# Helix by helix: redesigning a minibinder against a DUF664 domain

The target is a DUF664 domain-containing protein from Actinomycetes; the sequence may be one domain of it.

Target sequence: MTRERTELLAHLEAERRHVLAAVEGLSEEELTRPVAPSGWSIAELLHHLTYDDEIFWAGAIVGGDEECRGLLRDGWAVPVTTGAEAVEGYRRWTHHVDGLLADVDLDASPRWWPPQEVFPFPPFEDARACVLRLLVETATHAGHLDMARERIDGRQHLVVG

The binder is an 84-residue helical minibinder.

Starting design: MTLSDEEFDELIEYYSDLLARMKAEGIPMDSEEGEEVKDELVELYELALEQGNRRAAREFGKLLARNYPDDEAIIFMPIWNSVI

Predicted starting complex, target first:
Amino acid sequence: MTRERTELLAHLEAERRHVLAAVEGLSEEELTRPVAPSGWSIAELLHHLTYDDEIFWAGAIVGGDEECRGLLRDGWAVPVTTGAEAVEGYRRWTHHVDGLLADVDLDASPRWWPPQEVFPFPPFEDARACVLRLLVETATHAGHLDMARERIDGRQHLVVG
Amino acid sequence: MTLSDEEFDELIEYYSDLLARMKAEGIPMDSEEGEEVKDELVELYELALEQGNRRAAREFGKLLARNYPDDEAIIFMPIWNSVI
């Protein structure tokens, strides 16, 4: 395992823990109410992270995983049943794709890419670019969750790890 | 064209009702009528994004994803567009 791979996966795991820490202990009402002026809920953002980031970038793109490819859908459009299910889904899919990423060759081309007719962007050069995209998306949304959490109950996240 | 937030809300309701009526009448989403509604929703999604109405963009995206689940372009549209 290269030092670069170890550091990238460690940072990704840290941001995933940040996401979960930001939503820990919230009630169903707090997880499902609108929390931003644009109207998204924490549960909806967790669906977005699960489907559009973990399943898409790690599962389908980097891993070429058939189960993940069969689950591709607009994460925002996944109906929220409960906030707990959104949290559990995120935990489940981050765990699933960790198995796909454990031995990733960062220099390899992505194992799958959507047809350019429906996703008009050229493939990323390698898995490194894809893992970096996932890391950036996760960290950005962890910050959005920090702001949502503070708005709900004043809890402030301190980055100490 | 520029729409107010209220006009976006009215269009969200209008297309939600239209899609429900088309389903009740058995009009296939891959019919000419279904394809026209899809194109109109894509235009409204893009207009909402352009105007910075992220809530409207998400709502049109939901209508698209839920009513055109086999259209791969609809699946990938929001991955690149931040609707936060």

Structures and outcomes alike are computed, resting on a model's own judgement of the interface; nothing has been measured.

Two binder helices do the work. On helix 3, Arg55 packs on the target's Ser38, while Arg58 hydrogen-bonds to that residue's backbone and packs on target Trp40 and Trp76. Lys62 forms a salt bridge with target Glu44, and Arg66 hydrogen-bonds to the backbone of target Ala77. On helix 4, Phe76 sits among target Phe56, Leu72, Trp112, Pro114, Val118 and Phe119. Trp80 packs on target Phe119, Phe121 and Phe124.

Each round is compared with the working design, which is replaced only when a variant is predicted to do better.

## K62E and A65R

Both mutations are on helix 3. Lys62 pairs with target Glu44 and packs on target Trp76 and Ala77; Ala65 only grazes target Asp74 and Ala77. Due to K62E and A65R, the predicted interaction is badly undermined, and the working design stays. The model finds no reliable placement for either new side chain. A likely factor is charge: Glu62 would put an acid where a base had faced target Glu44.

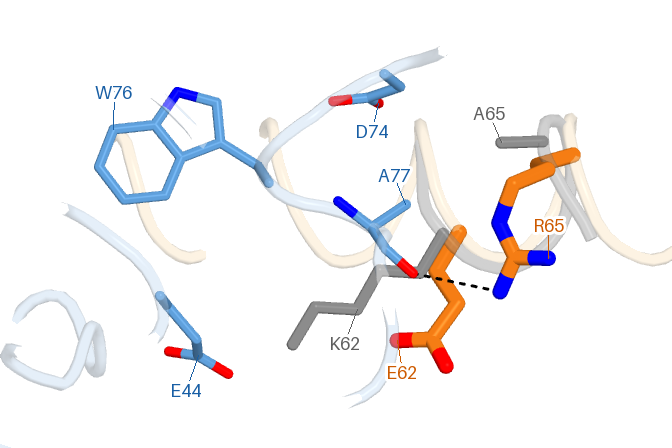
Close-up of K62E and A65R near target Glu44, Asp74, Trp76 and Ala77, with the old side chains gray, the new ones orange and the target's residues blue. Throughout, dashed lines are the polar contacts of just the one model drawn; the text counts only contacts that most of the models share.

## R66K and I75V

Arg66 hydrogen-bonds to the backbone of target Ala77. Ile75, on helix 4, packs on target Leu72 and Arg73. According to the prediction, the R66K/I75V variant binds the target worse than the working design, which is kept. Lys66 has no lasting contact, Val75 keeps only Leu72, and Lys62 loses its packing on target Trp76. Lysine keeps arginine's charge but offers fewer hydrogen-bonding groups, which may be part of the loss.

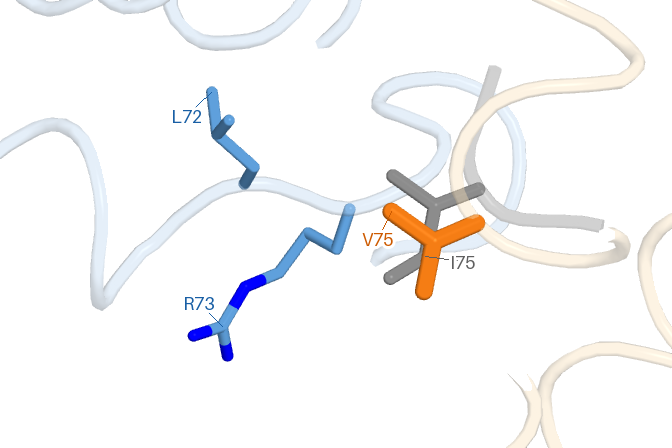
Close-up of I75V beside target Leu72 and Arg73.

## R66P, A73G and I75F

Arg66 and Ile75 have the contacts just described; Ala73 packs on target Val118. Owing to R66P, A73G and I75F, the complex weakens greatly in the prediction, and none is carried forward. The model no longer places the variant with confidence, so there are no new contacts to read. Proline and glycine both tend to disfavor helices, a plausible source of trouble here.

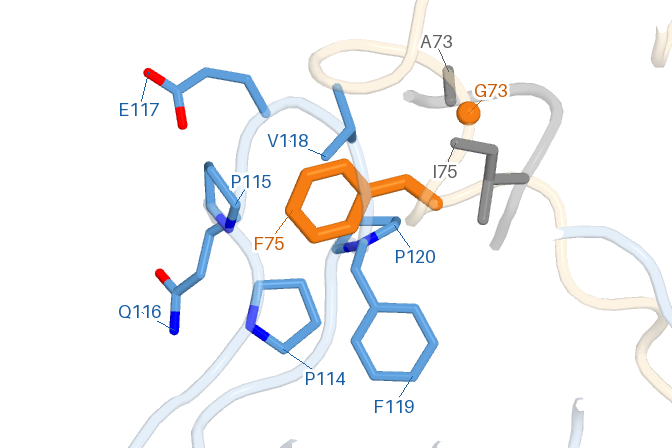
Close-up of I75F and A73G, the variant laid onto the earlier design's pose, with target residues from Pro114 to Pro120.

## R58T and W80R

Arg58 bonds to the Ser38 backbone and packs on target Trp40 and Trp76. Trp80 packs on target Phe119, Phe121 and Phe124. Due to R58T and W80R, the interaction is severely undermined, the model predicts, and the working design stands. Neither new residue has a trustworthy position. Arg80 would bring a charge to a cluster of aromatic rings, a probable mismatch, though the pair can't be separated.

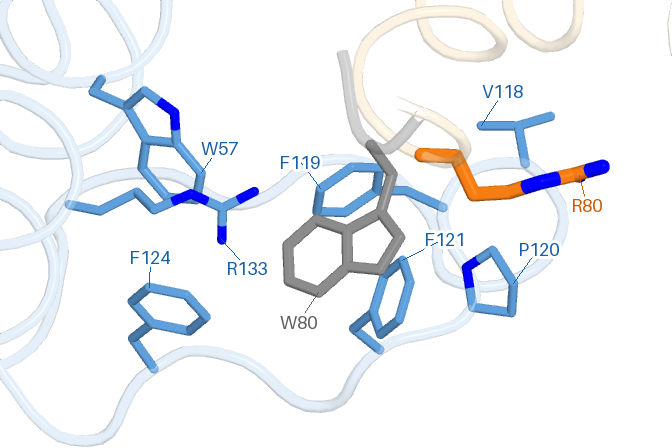
Close-up of W80R among target Trp57, Val118, Phe119, Pro120, Phe121, Phe124 and Arg133.

## S16A, R55K and N81F

Ser16, on helix 1, and Asn81, on helix 4, have no lasting target contact; Arg55 packs on target Ser38. According to the prediction, the S16A/R55K/N81F variant binds the target about as well as the working design, so nothing is carried forward. Lys55 still packs on Ser38, and Phe81 merely brushes target Phe121. Lysine's similar length and equal charge probably help it stand in for arginine.

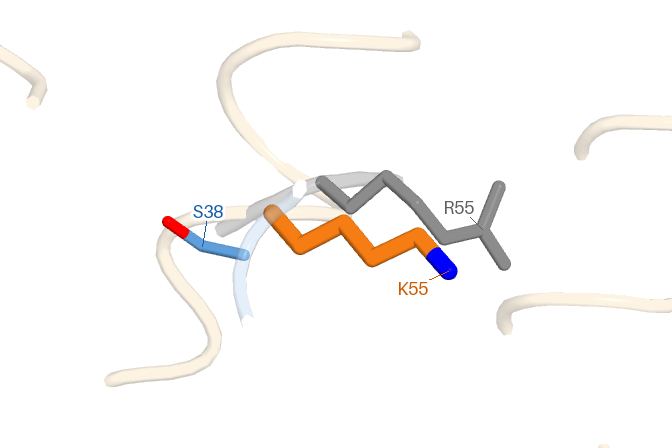
Close-up of R55K beside target Ser38.

## E72L and P78L

Both positions lie on helix 4: Glu72 packs on target Val118, and Pro78 on target Asp74. Owing to E72L and P78L, the complex strengthens in the prediction, and both mutations join the working design. Each leucine keeps its predecessor's contact. Elsewhere, Ile79 now packs on target Arg73, Ser82 hydrogen-bonds to target His48, and the Val83 backbone bonds to target Trp76. Leucine is a more natural partner for Val118 than a charged glutamate, but the two mutations' shares are unknown.

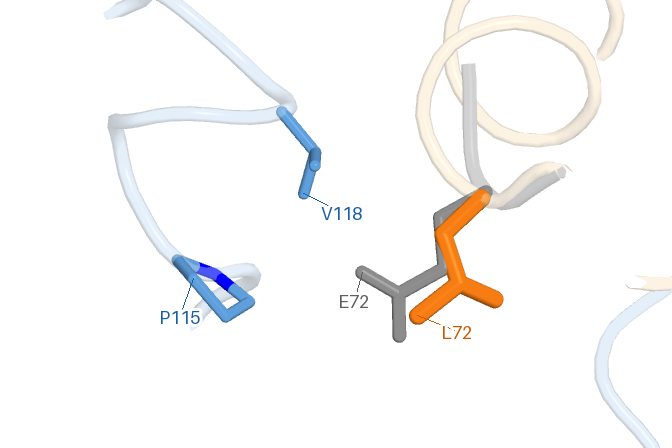
Close-up of E72L beside target Pro115 and Val118.

## R58F and K62I

Arg58 retains its Ser38 backbone bond and its packing on target Trp40 and Trp76; Lys62 has its salt bridge with Glu44. Due to R58F and K62I, the interaction is heavily undermined, by the model's estimate, and neither is adopted. The binder shifts. Phe58 packs on target Trp40, Trp76, His141 and His144, and Ile62 on Ser38, Trp40 and Trp76, while Arg55 and Arg66 lose their contacts. The new greasy packing apparently doesn't repay the lost polar and charged contacts.

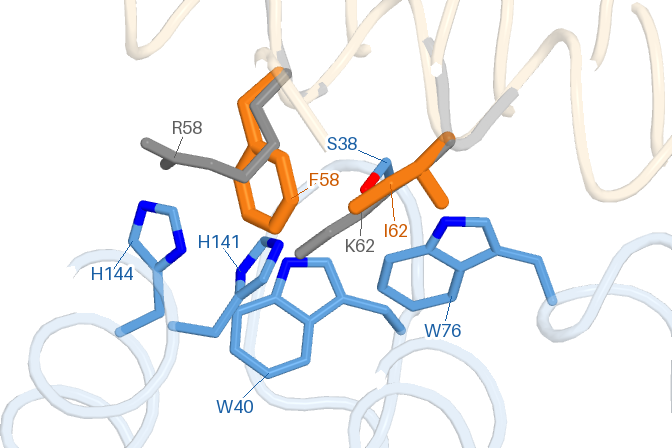
Close-up of R58F and K62I, the old binder laid onto the new pose, with target Ser38, Trp40, Trp76, His141 and His144.

## Y45F, I75V and V83Q

Tyr45, on helix 2, has no lasting target contact. Ile75 packs on target Arg73, and Val83, in the C-terminal loop, bonds through its backbone to target Trp76. According to the prediction, the Y45F/I75V/V83Q variant binds the target better than the working design and replaces it, carrying all three mutations. Gln83 now hydrogen-bonds to the Asp52 backbone and to target Asp53 and Trp57, and packs on Trp57 and Glu137. Ser82 switches from His48 to Asp52, and the Ile84 backbone bonds to target Arg133 and Glu137. Val75 just grazes Leu72 and Arg73. Glutamine's polar side chain suits this polar patch, which may explain much of the gain.

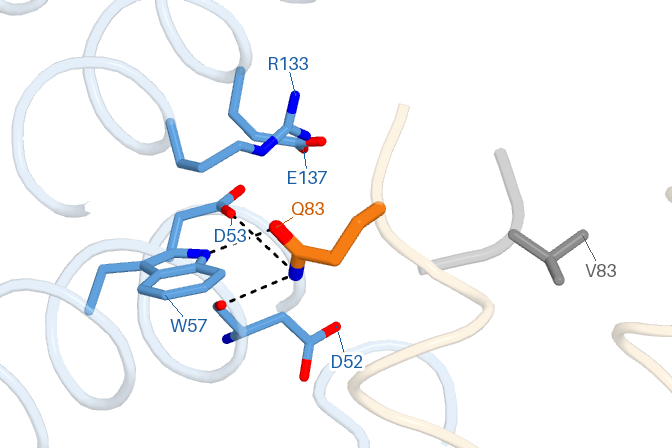
Close-up of V83Q, the old binder laid onto the new pose, with target Asp52, Asp53, Trp57, Arg133 and Glu137.

## R55K, V75I and N81F

Arg55 packs on target Ser38, Val75 lightly touches Leu72 and Arg73, and Asn81 has no lasting contact. Owing to R55K, V75I and N81F, the complex weakens, the model predicts, and the working design is retained. Yet Lys55 still reaches Ser38, Ile75 packs on Arg73, and Arg66 gains packing on Ala77. The contacts don't account for the decline.

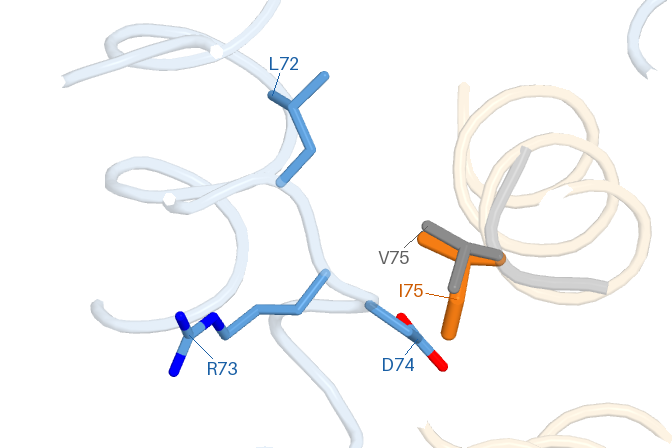
Close-up of V75I beside target Leu72, Arg73 and Asp74.

## R55K, I79L and S82D

Arg55 again packs on target Ser38; Ile79 packs on Phe56 and Arg73, and Ser82 hydrogen-bonds to target Asp52. Due to R55K, I79L and S82D, the interaction is undermined, according to the model, and all three are dropped. Lys55 and Leu79 keep their packing, and Leu79 adds Asp52. Asp82 loses the hydrogen bond, and the Ile84 backbone loses its bonds to Arg133 and Glu137. Repulsion between Asp82 and the target's acidic Asp52 is a reasonable suspect.

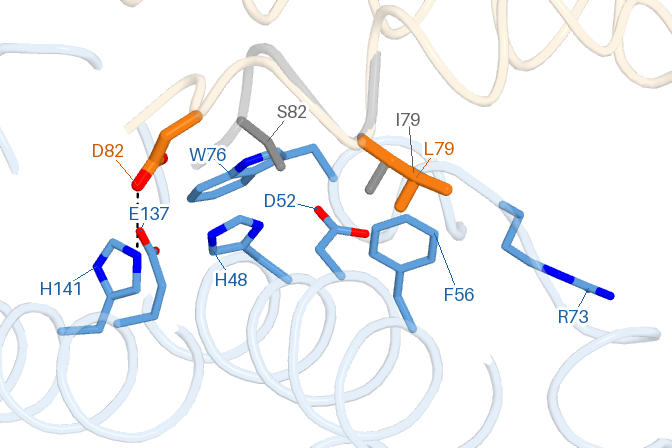
Close-up of I79L and S82D near target His48, Asp52, Phe56, Arg73, Trp76, Glu137 and His141.

## R66M, V75K and W80L

Arg66 bonds to the Ala77 backbone, Val75 grazes Leu72 and Arg73, and Trp80 packs on target Trp57, Phe119, Phe121 and Phe124. According to the prediction, the R66M/V75K/W80L variant binds the target far worse than the working design, which is unchanged. Met66 has no lasting contact, while Lys75 gains a bond to the Leu72 backbone. Leu80 keeps only Phe119 and Phe121. The smaller, non-aromatic leucine probably fills the aromatic pocket less well.

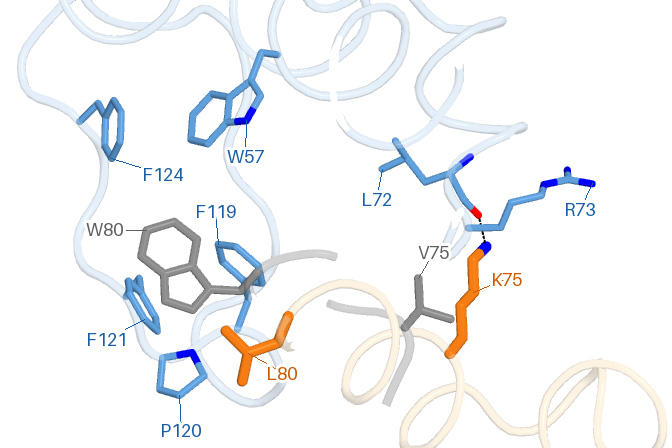
Close-up of W80L and V75K with target Trp57, Leu72, Arg73, Phe119, Pro120, Phe121 and Phe124.

## R66H, W80M and Q83W

Arg66 and Trp80 start from the same contacts; Gln83 bonds with target Asp52, Asp53 and Trp57. Owing to R66H, W80M and Q83W, the complex weakens greatly by prediction, and the working design remains. His66 preserves the Ala77 backbone bond. Met80 packs on Phe119, Pro120 and Phe121, but not on Trp57 or Phe124. Trp83 bonds only through its backbone, to target Trp76. Losing glutamine's polar contacts is one likely cost, inseparable here from the change at 80.

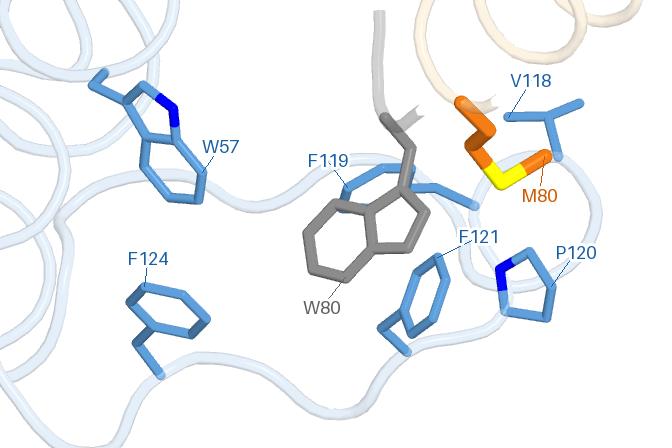
Close-up of W80M near target Trp57, Val118, Phe119, Pro120, Phe121 and Phe124.

## R58V, L78Y and I84D

Arg58 touches target Ser38, Trp40 and Trp76, and Leu78 packs on Asp74. Ile84 bonds through its backbone to Arg133 and Glu137 and packs on Glu137, Thr140 and His141. Due to R58V, L78Y and I84D, the predicted interaction is drastically undermined, and none is kept. No dependable pose emerges. Asp84 would set a negative charge near target Glu137, a possible contributor.

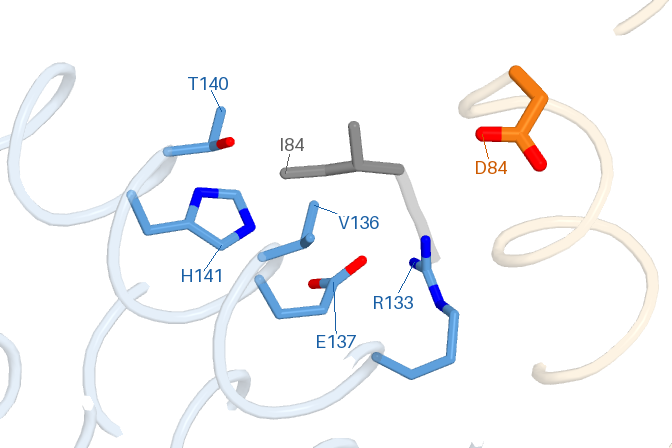
Close-up of I84D, the variant laid onto the earlier design's pose, with target Arg133, Val136, Glu137, Thr140 and His141.

## R58W and L72S

Arg58 has its usual contacts, and Leu72 packs on target Val118. According to the prediction, the R58W/L72S variant binds the target worse than the working design, which holds its place. Trp58 packs on Ser38, Gly39, Trp40 and Trp76, and Ser72 still meets Val118, but Lys62 loses its salt bridge with Glu44. Tryptophan supplies plenty of packing but no positive charge, which may matter here.

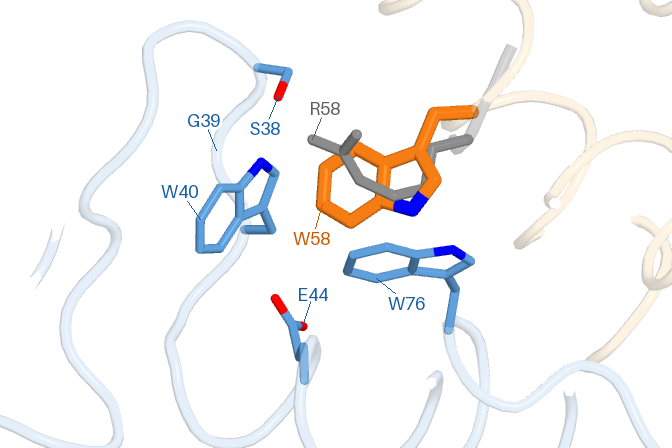
Close-up of R58W near target Ser38, Gly39, Trp40, Glu44 and Trp76.

## V75I, W80Y and Q83V

Val75 lightly touches Leu72 and Arg73, Trp80 packs on its four aromatic neighbors, and Gln83 has its hydrogen bonds to target Asp52, Asp53 and Trp57. Owing to V75I, W80Y and Q83V, the complex is expected to weaken greatly, and no mutation is carried forward. Ile75 packs on Arg73, Tyr80 keeps only Phe119 and Phe121, and Val83 just skims Arg133. Tyrosine is aromatic but smaller than tryptophan, so size may count as well as ring character.

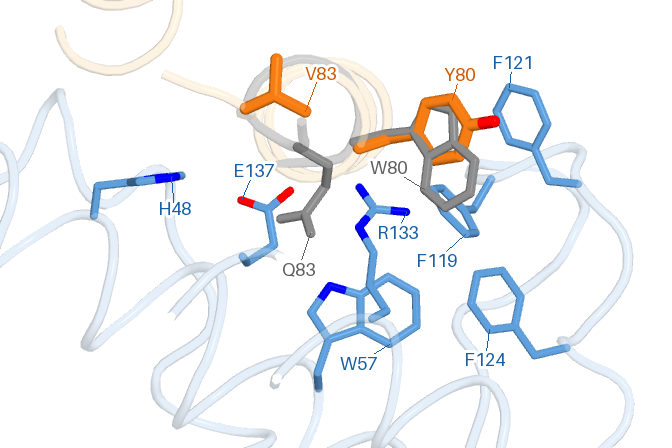
Close-up of Q83V and W80Y with target His48, Trp57, Phe119, Phe121, Phe124, Arg133 and Glu137.

## K62R and Q83V

Lys62 holds its salt bridge with target Glu44 and packs on Ala77; Gln83 makes the same polar contacts as before. Due to K62R and Q83V, the interaction is strongly undermined, the model estimates, and the working design persists. Arg62 keeps the salt bridge and adds a bond to the Trp76 backbone. Val83 packs on Asp52 and Trp57 but has no hydrogen bonds, and Ser82 loses its own to Asp52. The nonpolar valine is the likelier weak point, though K62R isn't cleared.

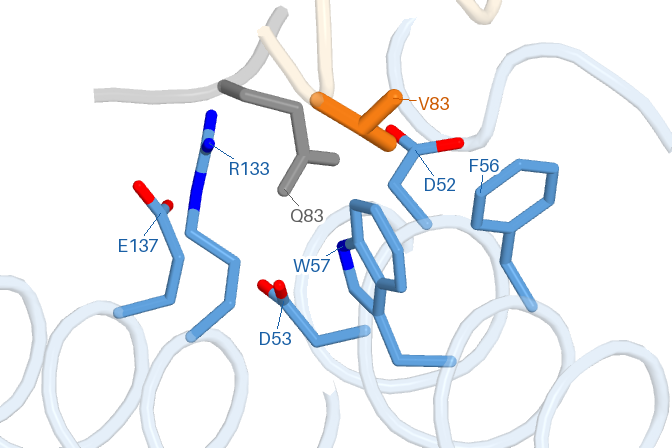
Close-up of Q83V near target Asp52, Asp53, Phe56, Trp57, Arg133 and Glu137.

## R58Y, K62N and Q83M

Arg58, Lys62 and Gln83 all begin with the contacts already described. According to the prediction, the R58Y/K62N/Q83M variant binds the target far worse than the working design, so all three are set aside. Tyr58 packs on Trp40 and Trp76 and hydrogen-bonds to Glu44; Asn62 keeps Ala77 but loses the salt bridge. Met83 packs on Phe56, Trp57, Arg133 and Glu137 without hydrogen bonds. The loss of polar and charged pairing again seems a fair, if unisolated, explanation.

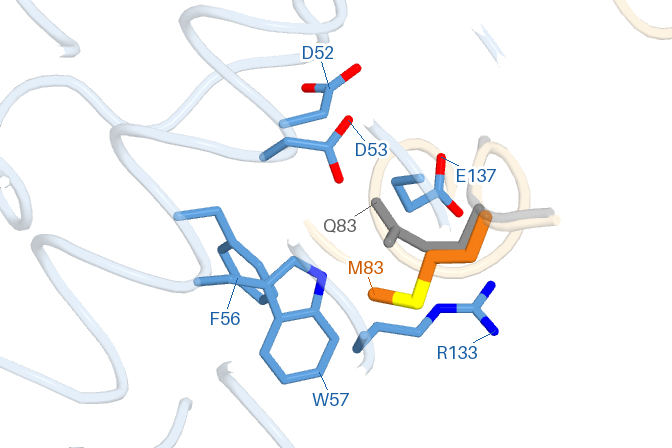
Close-up of Q83M near target Asp52, Asp53, Phe56, Trp57, Arg133 and Glu137.

## The final design

The best design is the one from the Y45F, I75V and V83Q round, which also carries E72L and P78L. It is predicted to bind far better than the starting design, with a confidently modelled interface.

Final design: MTLSDEEFDELIEYYSDLLARMKAEGIPMDSEEGEEVKDELVELFELALEQGNRRAAREFGKLLARNYPDDLAIVFMLIWNSQI

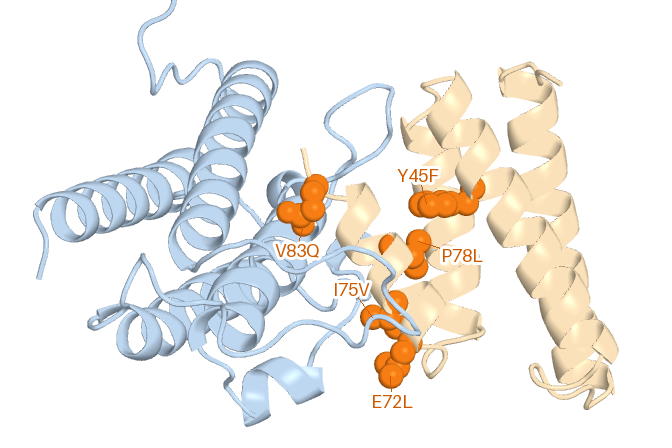
The whole final complex, with the target pale blue, the binder pale orange and the side chains that differ from the start shown as orange spheres.

## What this target wants from a binder

On helix 3, the predictions favor basic side chains. Position 58 does best as arginine, which combines a backbone bond at Ser38 with packing on Trp40 and Trp76; threonine, valine and three aromatics all appear in weaker variants. Lysine at 62 pairs with Glu44, and arginine at 66 reaches the Ala77 backbone. Their replacements also fare worse, even some that keep the key contact, but always alongside other mutations. Position 55 seems to tolerate lysine in one setting.

On helix 4, the predictions favor a large aromatic at 80: arginine, leucine, methionine and tyrosine all accompany large losses. Phe76 fills the neighboring pocket but is never varied. Leucines at 72 and 78 arrive together in an improved design, so their separate worth is open, as is the choice between valine and isoleucine at 75.

In the C-terminal loop, a polar glutamine at 83 suits Asp52, Asp53 and Trp57; valine, tryptophan and methionine there all come with large predicted losses. Ile84 adds packing and backbone bonds beside it. The things to avoid are added acids near Glu44, Asp52 and Glu137, helix-disfavoring residues mid-helix, and trading polar contacts for greasy bulk. Because most mutations came in company, these are leanings rather than proofs.